# Redesigning an antibody Fv against an excisionase family DNA-binding protein

The target is an excisionase family DNA-binding protein from Actinomycetes. Every structure and every effect on binding described here comes from a structure prediction model, not from a laboratory test.

Target sequence: MSPCDHGDSDPTVALLSVEEAARRLGIGRTVCYRLISAGELESVTVGRLRRVPADAIPEYVSRLRASSRPLVQSAA

Starting antibody Fv, heavy then light: VH: QVQLQQSGPGLVKPSQTLSLTCAISGDSSLSDDQFWNWIRQSPSRGLEWLGRILSTDPSVNDYALSVKSRITINPDTSKNQFSLQLNSVTPEDTAVYYCARIGNGVGQRLAIWGQGTLVTVSS VL: DIQMTQSPSSLSASVGDRVTITCRASQTREKQLAWYQQKPGKAPKLLIYAASSLQSGVPSRFSGSGSGTDFTLTISSLQPEDFATYYCQQLGPEITFGQGTKVEIK

Co-folded model of the target and the binder:
Amino acid sequence: MSPCDHGDSDPTVALLSVEEAARRLGIGRTVCYRLISAGELESVTVGRLRRVPADAIPEYVSRLRASSRPLVQSAA
Amino acid sequence: QVQLQQSGPGLVKPSQTLSLTCAISGDSSLSDDQFWNWIRQSPSRGLEWLGRILSTDPSVNDYALSVKSRITINPDTSKNQFSLQLNSVTPEDTAVYYCARIGNGVGQRLAIWGQGTLVTVSS
Amino acid sequence: DIQMTQSPSSLSASVGDRVTITCRASQTREKQLAWYQQKPGKAPKLLIYAASSLQSGVPSRFSGSGSGTDFTLTISSLQPEDFATYYCQQLGPEITFGQGTKVEIK
Repeated sequence: MSPCDHGDSDPTVALLSVEEAARRLGIGRTVCYRLISAGELESVTVGRLRRVPADAIPEYVSRLRASSRPLVQSAA
Repeated sequence: QVQLQQSGPGLVKPSQTLSLTCAISGDSSLSDDQFWNWIRQSPSRGLEWLGRILSTDPSVNDYALSVKSRITINPDTSKNQFSLQLNSVTPEDTAVYYCARIGNGVGQRLAIWGQGTLVTVSS
Repeated sequence: DIQMTQSPSSLSASVGDRVTITCRASQTREKQLAWYQQKPGKAPKLLIYAASSLQSGVPSRFSGSGSGTDFTLTISSLQPEDFATYYCQQLGPEITFGQGTKVEIK
């Protein structure tokens, strides 16, 4: 039991490391960087560091789900 | 401020290797979490992206399909530089070559380009 | 193999004119669409990022709009220093550029 175990996992954290974004997406770090470099996953820079806005995760997942739906059943 | 300074020969013979270097100076480092690119421009093909690297993870590197078999982009973190090597060049590789830092999304605002190097491939 | 098509390839305009340049991209997201200006002998200069956001230091007469596959760069009142070639650029697995639009003085 670790009463201080929070940080990147804390839901109030606005900016994630690329590693934590990868963990939340269930993908490897390299795959996460490829999504960033290809423009599929939003990222920002703070100084020399790259961060992923926490709400970029559900936004990306939402786009994946939409692109996987049959066109006939799409809700507008 | 950040500056990208290019160097390398402007004349290369056919079948040889084109080699250019891009030096990063100012408040930025090759090891920053940024993507570093080479782009070229010719009258016949316009602006053409060649490839990008992330200096800390070569497995993320990516190259344009049109040159993938002939291109290498290498980081040199000790000199804060990255290089372009393009093998087996022909006159069709004649172009102005640029190095650039290019981001994605809002990170595009951090774009910066080198001054450009005209490379002529001729006998 | 994503293609970018700019229209027109060139245009002539007078100082003060409203100039509109369009870019059609087969598959892009508006956050990954940028506009560049290039003058002879110089590297491209970023004007607009994320389709509609104005880069710092760029005059407000420049604006970008669009989404999906169709994007527009507008110069509301053309100035003498705006004679240049303009490129759209998208970020994807590869970075691709439009073929350019040359804006010339009439």

Residues are numbered sequentially along each chain. Each variant is compared with the running best, which at first is the starting design.

## Heavy S59W

What happens when S59, a small polar residue in CDR-H2, becomes a bulky aromatic tryptophan?

Prediction: the variant ranks far worse, and the running best stays as it was. S59 H-bonds to the target's T30, and its backbone H-bonds to R34. With W59, the model finds no placement it trusts. Tryptophan's size is a likely reason, since it needs far more room than serine.

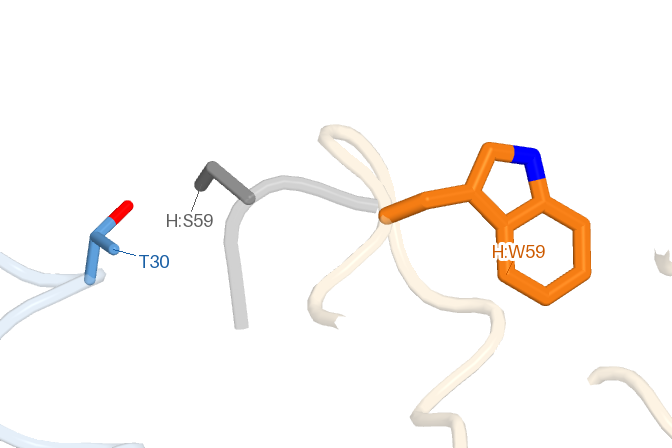
Heavy S59W near the target's T30, the variant laid onto the earlier design's pose, with the old side chain gray, the new one orange and the target blue. Each close-up shows one of several predicted models, with close polar atoms joined by dashes; the description keeps to bonds found in a majority of the models.

## Heavy L54I

Also in CDR-H2, does it matter if L54 becomes isoleucine, an equally greasy side chain with a different branch point?

Prediction: the mutation is disfavored by the calculation and is not kept. Both side chains pack on the target's Y33, and the variant even gains contacts nearby, including an H-bond from heavy D62 to S37. The contacts don't explain the drop.

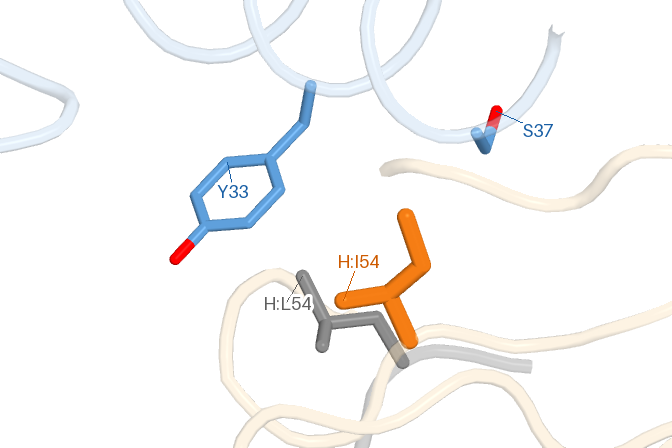
Heavy L54I beside the target's Y33 and S37.

## Heavy S59D

Back at position 59, what if serine is exchanged for aspartate, still small but negatively charged?

Prediction: binding is improved, and S59D is carried forward. The H-bond to the target's T30 disappears, while the backbone H-bond to R34 remains. Elsewhere, heavy D57 loses a salt bridge with R29, and light K31 begins to pack on E42. An acid may suit this surface because the target's R29 and R34 are both positive, though D59 forms no listed salt bridge.

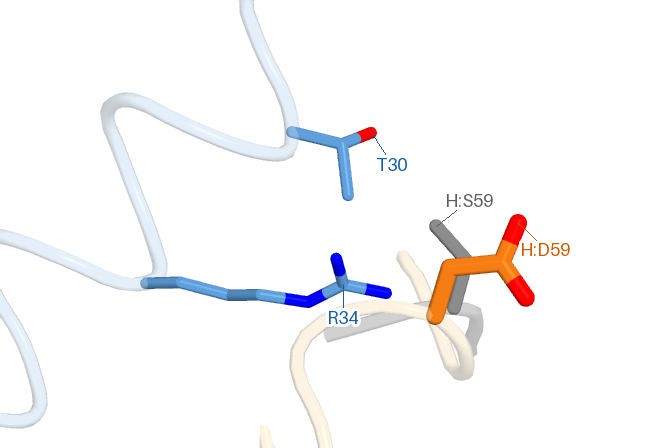
Heavy S59D with the target's T30 and R34.

## Heavy S28I, D33E and V60H

Three heavy-chain mutations arrive together: S28I and D33E in CDR-H1, and V60H in CDR-H2. Can the interface take a greasy residue, a longer acid and a histidine at once?

Prediction: this variant is far less likely to bind, by the model, and is dropped. Before the change, D33 H-bonds to the target's Y33 and forms a salt bridge with R50, V60 packs on T30 and Y33, and S28 only grazes R48. Afterwards none of the three has a dependable position. The trial can't say which mutation does the harm.

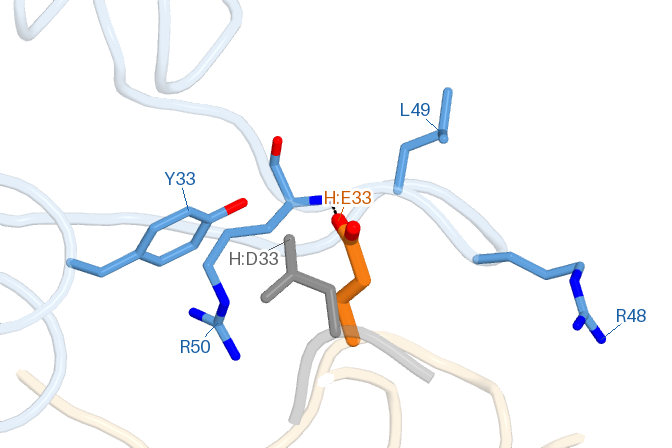
Heavy D33E with the target's Y33, R48, L49 and R50.

## Light P93W

Turning to the light chain, what does a large aromatic side chain do in CDR-L3, where P93 sits?

Prediction: the variant ranks better, and P93W joins the running best. P93 packs only on the target's A38, whereas W93 packs on R34, L35, A38 and E40. Heavy D62 also gains a salt bridge with R34. The likely benefit is size, as tryptophan covers more of the target than proline can.

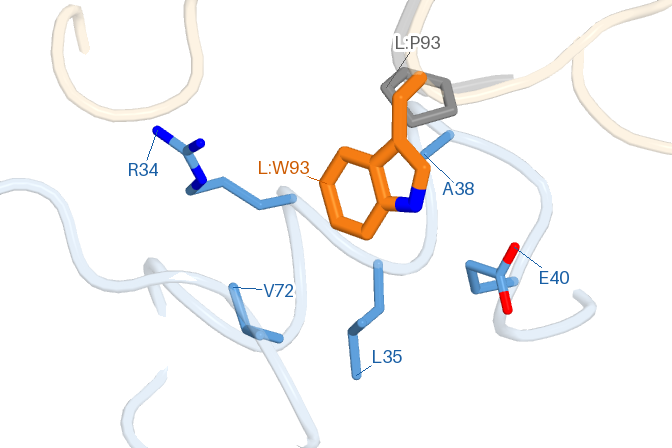
Light P93W with the target's R34, L35, A38, E40 and V72.

## Heavy D32H, heavy D57E and light G92K

Here an acid in CDR-H1 becomes histidine, an acid in CDR-H2 gets longer, and a CDR-L3 glycine becomes lysine. Do these charge changes help?

Prediction: together they are expected to destabilize the complex, and none is kept. There are gains: E57 forms a salt bridge with the target's R29, and K92 forms one with E40. But H32 keeps only an H-bond and packing on R48, where D32 also has a salt bridge, and heavy D62 loses its salt bridge with R34. Lost charge pairing with the arginines may outweigh the new pairs, but the mutations aren't separated.

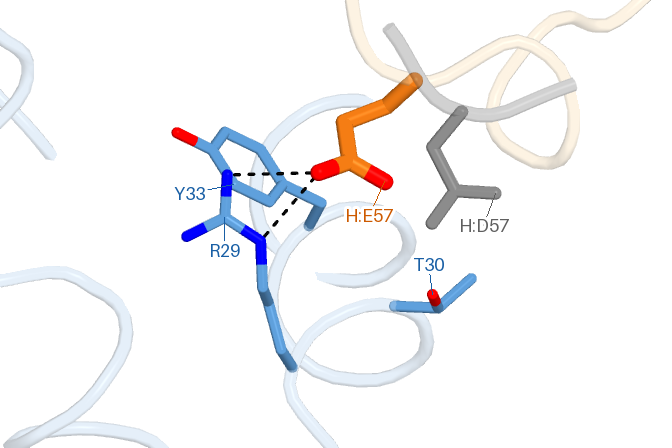
Heavy D57E with the target's R29, T30 and Y33.

## Heavy R52H, heavy D57T and light L91R

What if two CDR-H2 residues lose their charge or much of it, while a CDR-L3 leucine gains one?

Prediction: the combination ranks far worse, so the running best stands. In it, R52 packs on the target's S37 and H-bonds to its backbone, D57 H-bonds to T30, and L91 packs on A38 and G39. The model can't settle any of the replacements. Putting a charge where leucine packs is a plausible problem, but the blame can't be assigned.

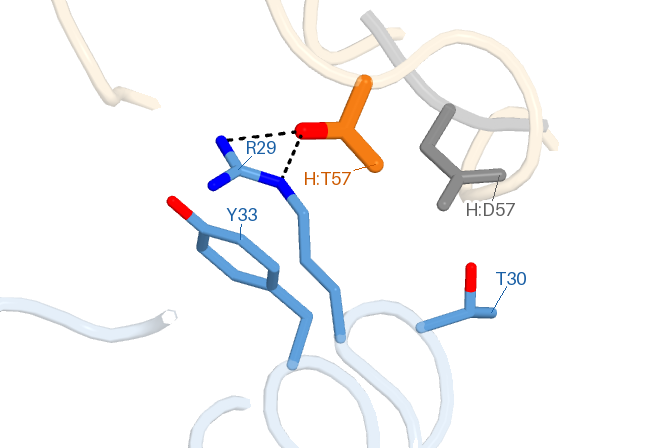
Heavy D57T with the target's R29, T30 and Y33.

## Heavy D27G, heavy D57T and light R29Q

D57T returns, now with D27G in CDR-H1 and R29Q in CDR-L1. Does different company change the result?

Prediction: the complex is strongly destabilized in the model, and the variant is discarded. T57 H-bonds to the target's R29 instead of T30. Light Q29 H-bonds to R63, easing a clash of like charges, but gives up an H-bond to the backbone of G39. G27 makes no lasting contact. Losing two acids near the target's arginines may contribute.

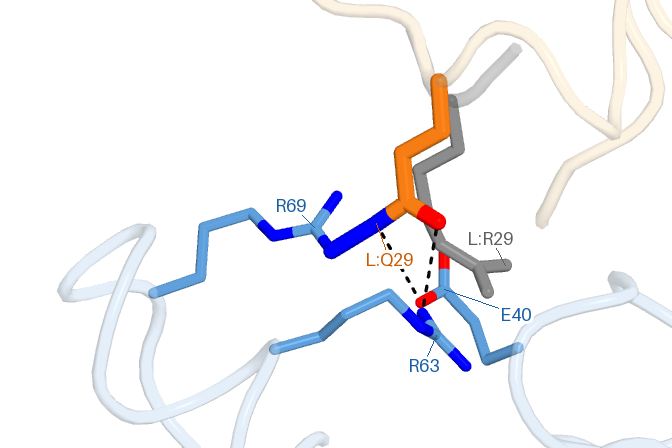
Light R29Q with the target's E40, R63 and R69, the old binder laid onto the new pose.

## Heavy Q108L

Q108 lies in CDR-H3. Is anything gained by making it greasy?

Prediction: binding is essentially unchanged, and the mutation is not carried forward. Neither side chain has a stable contact with the target, which fits the flat result. Small shifts appear elsewhere: light W93 reaches V72, and light K31 leaves E42.

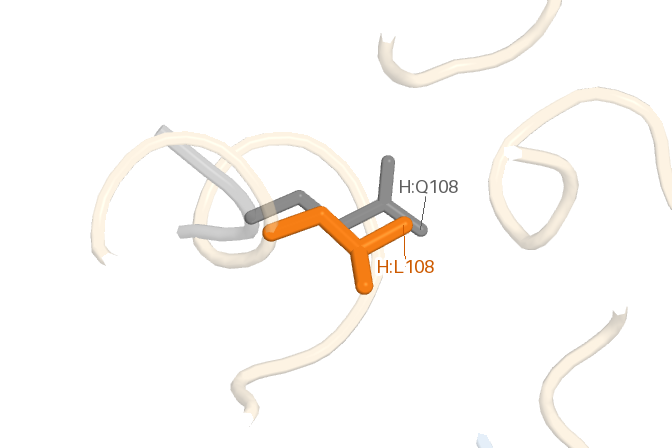
Heavy Q108L, with no target residue close enough to be drawn.

## Heavy F35S

F35 is an aromatic residue in CDR-H1. Can a small polar serine stand in for it?

Prediction: this variant is far less likely to bind, by the model, and F35 stays. The phenylalanine packs on the target's I36, S37 and R50, and with S35 no reliable pose emerges. Serine is probably too small and polar to replace that packing.

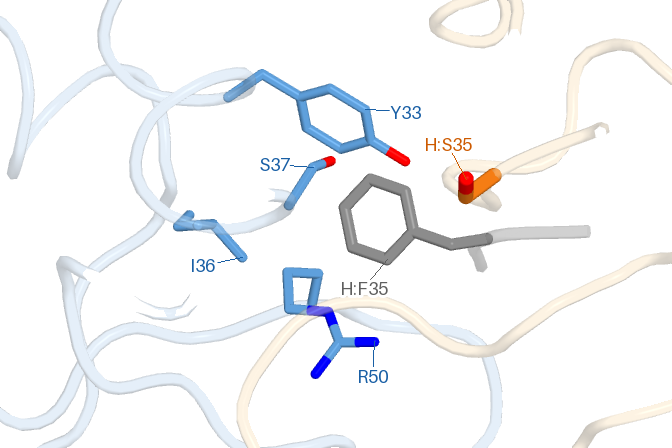
Heavy F35S with the target's Y33, I36, S37 and R50.

## Heavy F35M, heavy D59N and light L91I

Would a greasy but flexible methionine do better at position 35, alongside D59N in CDR-H2 and L91I in CDR-L3?

Prediction: the trio is heavily disfavored by the calculation and goes no further. M35 packs only on the target's S37, N59 merely brushes T30 and R34, and I91 keeps A38 but loses G39. Heavy D33 also loses its salt bridge with R50. Reduced packing is a reasonable suspect, though the three mutations can't be told apart.

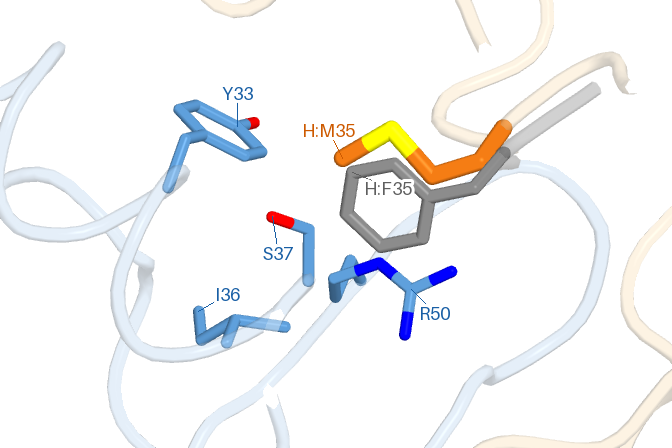
Heavy F35M with the target's Y33, I36, S37 and R50.

## Light Q32K

In CDR-L1, what does a positive charge do at position 32?

Prediction: the variant ranks about level with the running best, which is retained. Q32 H-bonds to the backbone of the target's G39. K32 gives that up, still packs on G39, and forms a salt bridge with E40. Other H-bonds vanish, from light R29 and heavy N104, so gains and losses may roughly cancel.

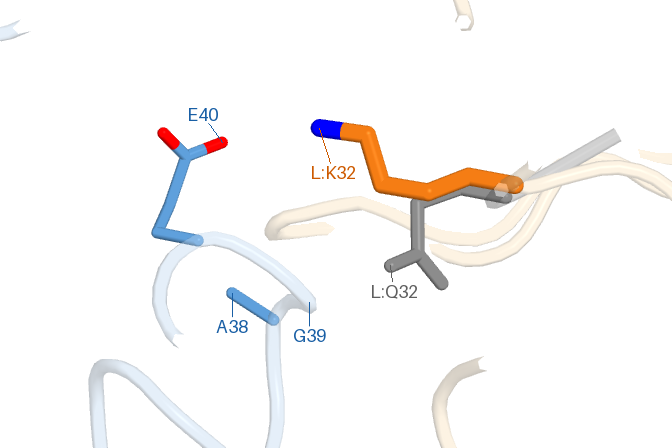
Light Q32K with the target's A38, G39 and E40.

## Light W93L

Does position 93 need tryptophan, or will the smaller, greasy leucine do?

Prediction: binding is reduced, and W93 stays. L93 hardly reaches the target's A38, while W93 packs on R34, L35, A38 and E40. The loss of aromatic bulk is the likely cause.

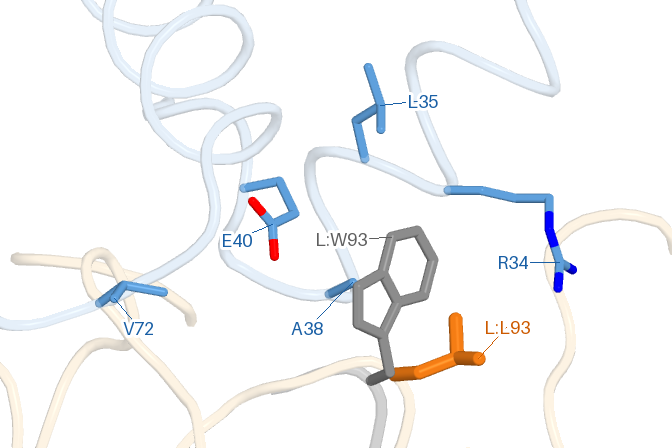
Light W93L with the target's R34, L35, A38, E40 and V72.

## Heavy V106G, heavy Q108L and light Q32K

Q108L and Q32K now appear together, joined by V106G in CDR-H3. Is the set more than its parts?

Prediction: the complex is expected to be more stable, and all three mutations are carried forward. L108 now packs on the target's S37, and K32 forms a salt bridge with E40 despite sitting near the like-charged R63. G106 makes only slight contact, as V106 does. Since Q108L and Q32K each change little alone, the gain may come from V106G or from the combination.

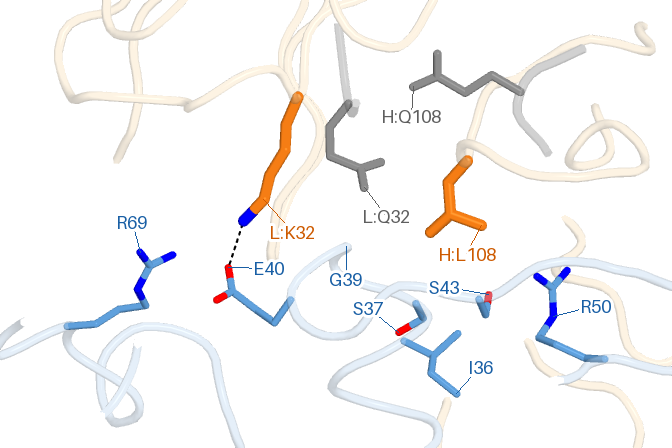
Light Q32K and heavy Q108L with the target's I36, S37, G39, E40, S43, R50 and R69.

## Heavy D33T, N61T and N104R

One mutation falls in each heavy-chain CDR: D33T in H1, N61T in H2 and N104R in H3. Can D33 lose its charge?

Prediction: the variant ranks worse, and the running best holds. T33 keeps its backbone H-bonds to the target's R48 and R50 but loses the H-bond to Y33. T61 keeps its backbone H-bond to R34, and R104 touches the target only lightly. Losing an acid beside R48 and R50 may hurt, as may adding a positive charge on an arginine-rich surface.

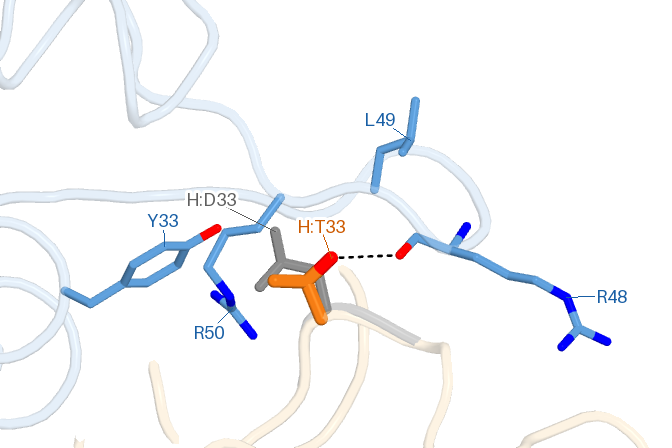
Heavy D33T with the target's Y33, R48, L49 and R50.

## Heavy F35L, heavy D57N and light K32L

How does the interface respond when F35 becomes leucine while D57 and light K32 both lose their charge?

Prediction: the trio is less likely to bind, by the model, and is set aside. L35 packs only on the target's S37, where F35 also reaches Y33, I36 and R50. N57 keeps the H-bond to T30, and L32 trades the salt bridge with E40 for packing on G39. Less packing and fewer charge pairs both fit the result.

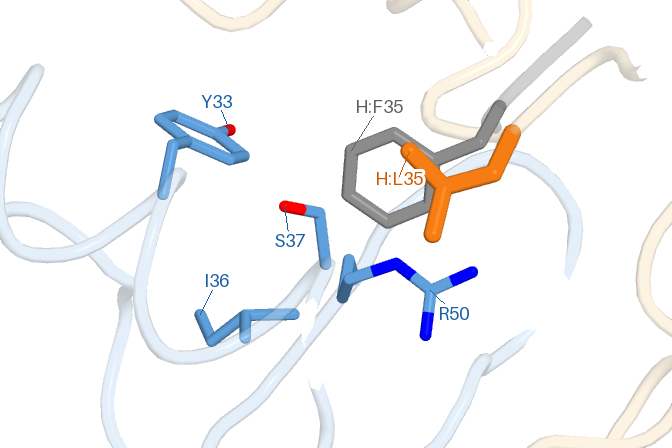
Heavy F35L with the target's Y33, I36, S37 and R50.

## Heavy D57Q

Taken by itself, can D57 become glutamine, which is longer and uncharged?

Prediction: the mutation ranks worse, and D57 remains. Q57 keeps the H-bond to the target's T30 and adds packing on Y33, yet heavy F35 loses its contact with Y33 and light W93 its contact with E40. A short acid seems to suit this spot, an inference that fits every replacement tried here.

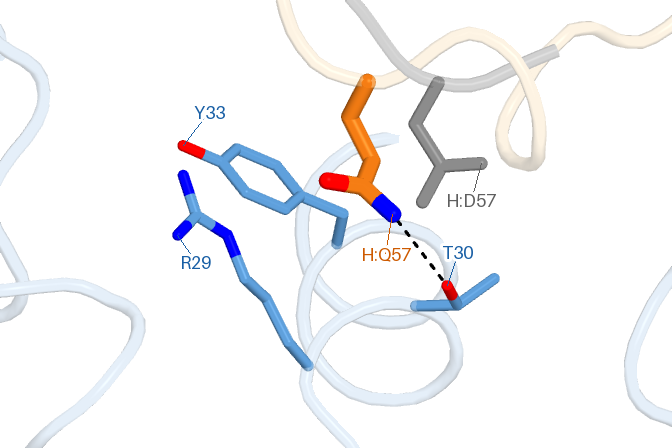
Heavy D57Q with the target's R29, T30 and Y33.

## Heavy F35K, N104I and G105F

Finally, F35 becomes a charged lysine, while CDR-H3 takes on two greasy residues, N104I and G105F. Does the interface hold?

Prediction: the variant ranks far worse and is rejected. F35 has its broad packing, and the backbone of G105 H-bonds to the target's T45. The model has no trustworthy position for any of the three new residues. Lysine is a poor match for phenylalanine's packing, but the bulk added at G105 could matter too.

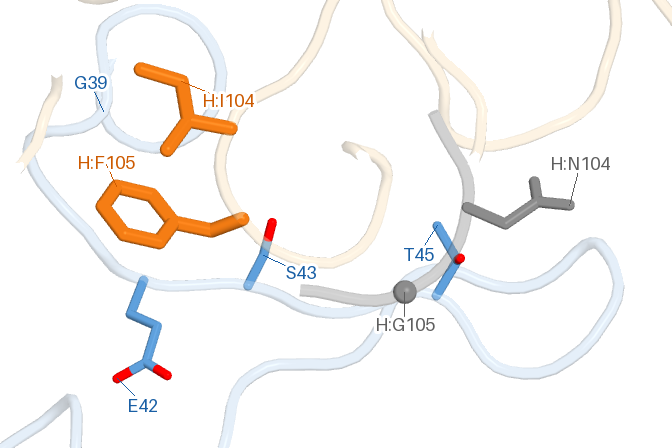
Heavy G105F and N104I near the target's G39, E42, S43 and T45, the variant laid onto the earlier design's pose.

## The final design

The overall best is the variant with heavy S59D, V106G and Q108L and light P93W and Q32K. It is predicted to bind far better than the starting design, though whether it really binds is unknown.

Final design, heavy then light: VH: QVQLQQSGPGLVKPSQTLSLTCAISGDSSLSDDQFWNWIRQSPSRGLEWLGRILSTDPDVNDYALSVKSRITINPDTSKNQFSLQLNSVTPEDTAVYYCARIGNGGGLRLAIWGQGTLVTVSS VL: DIQMTQSPSSLSASVGDRVTITCRASQTREKKLAWYQQKPGKAPKLLIYAASSLQSGVPSRFSGSGSGTDFTLTISSLQPEDFATYYCQQLGWEITFGQGTKVEIK

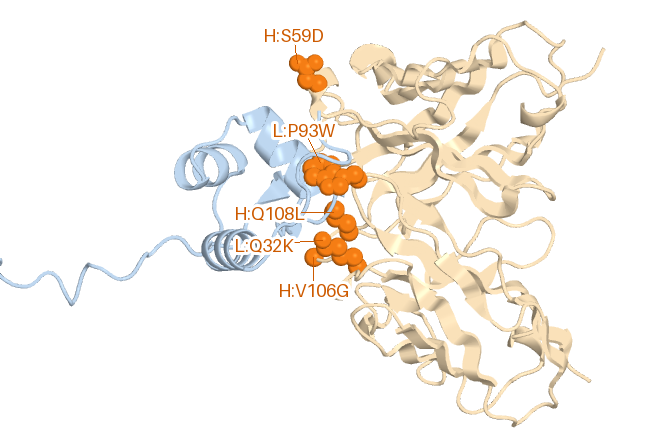
The whole final complex, target pale blue and binder pale orange, with the side chains that differ from the start as orange spheres.

## What this target wants from a binder

The predictions favor acids on the heavy chain facing the target's arginines. In the final model D27 and D32 form salt bridges with R48, D62 forms one with R34, and D33 sits against R48 and R50. Aspartate is also favored at 57 and 59. Length seems to matter as well as charge, since D57E and D33E both fall in variants that rank lower, though never alone.

Heavy position 35 calls for a large aromatic. Serine fails there by itself, and methionine, leucine and lysine all fail in company. Light position 93 wants tryptophan, the best-isolated lesson here: P93W gains and W93L loses. L54 and light L91 are best left as leucine, with less certainty for L91, which was never tested alone.

Light K32 can pair with the target's E40, but its value shows only alongside V106G and Q108L. The predictions advise against tryptophan at heavy 59, against shrinking F35, and against trading away heavy-chain acids. They also urge caution with bulk at G105, where the only evidence is a combined variant.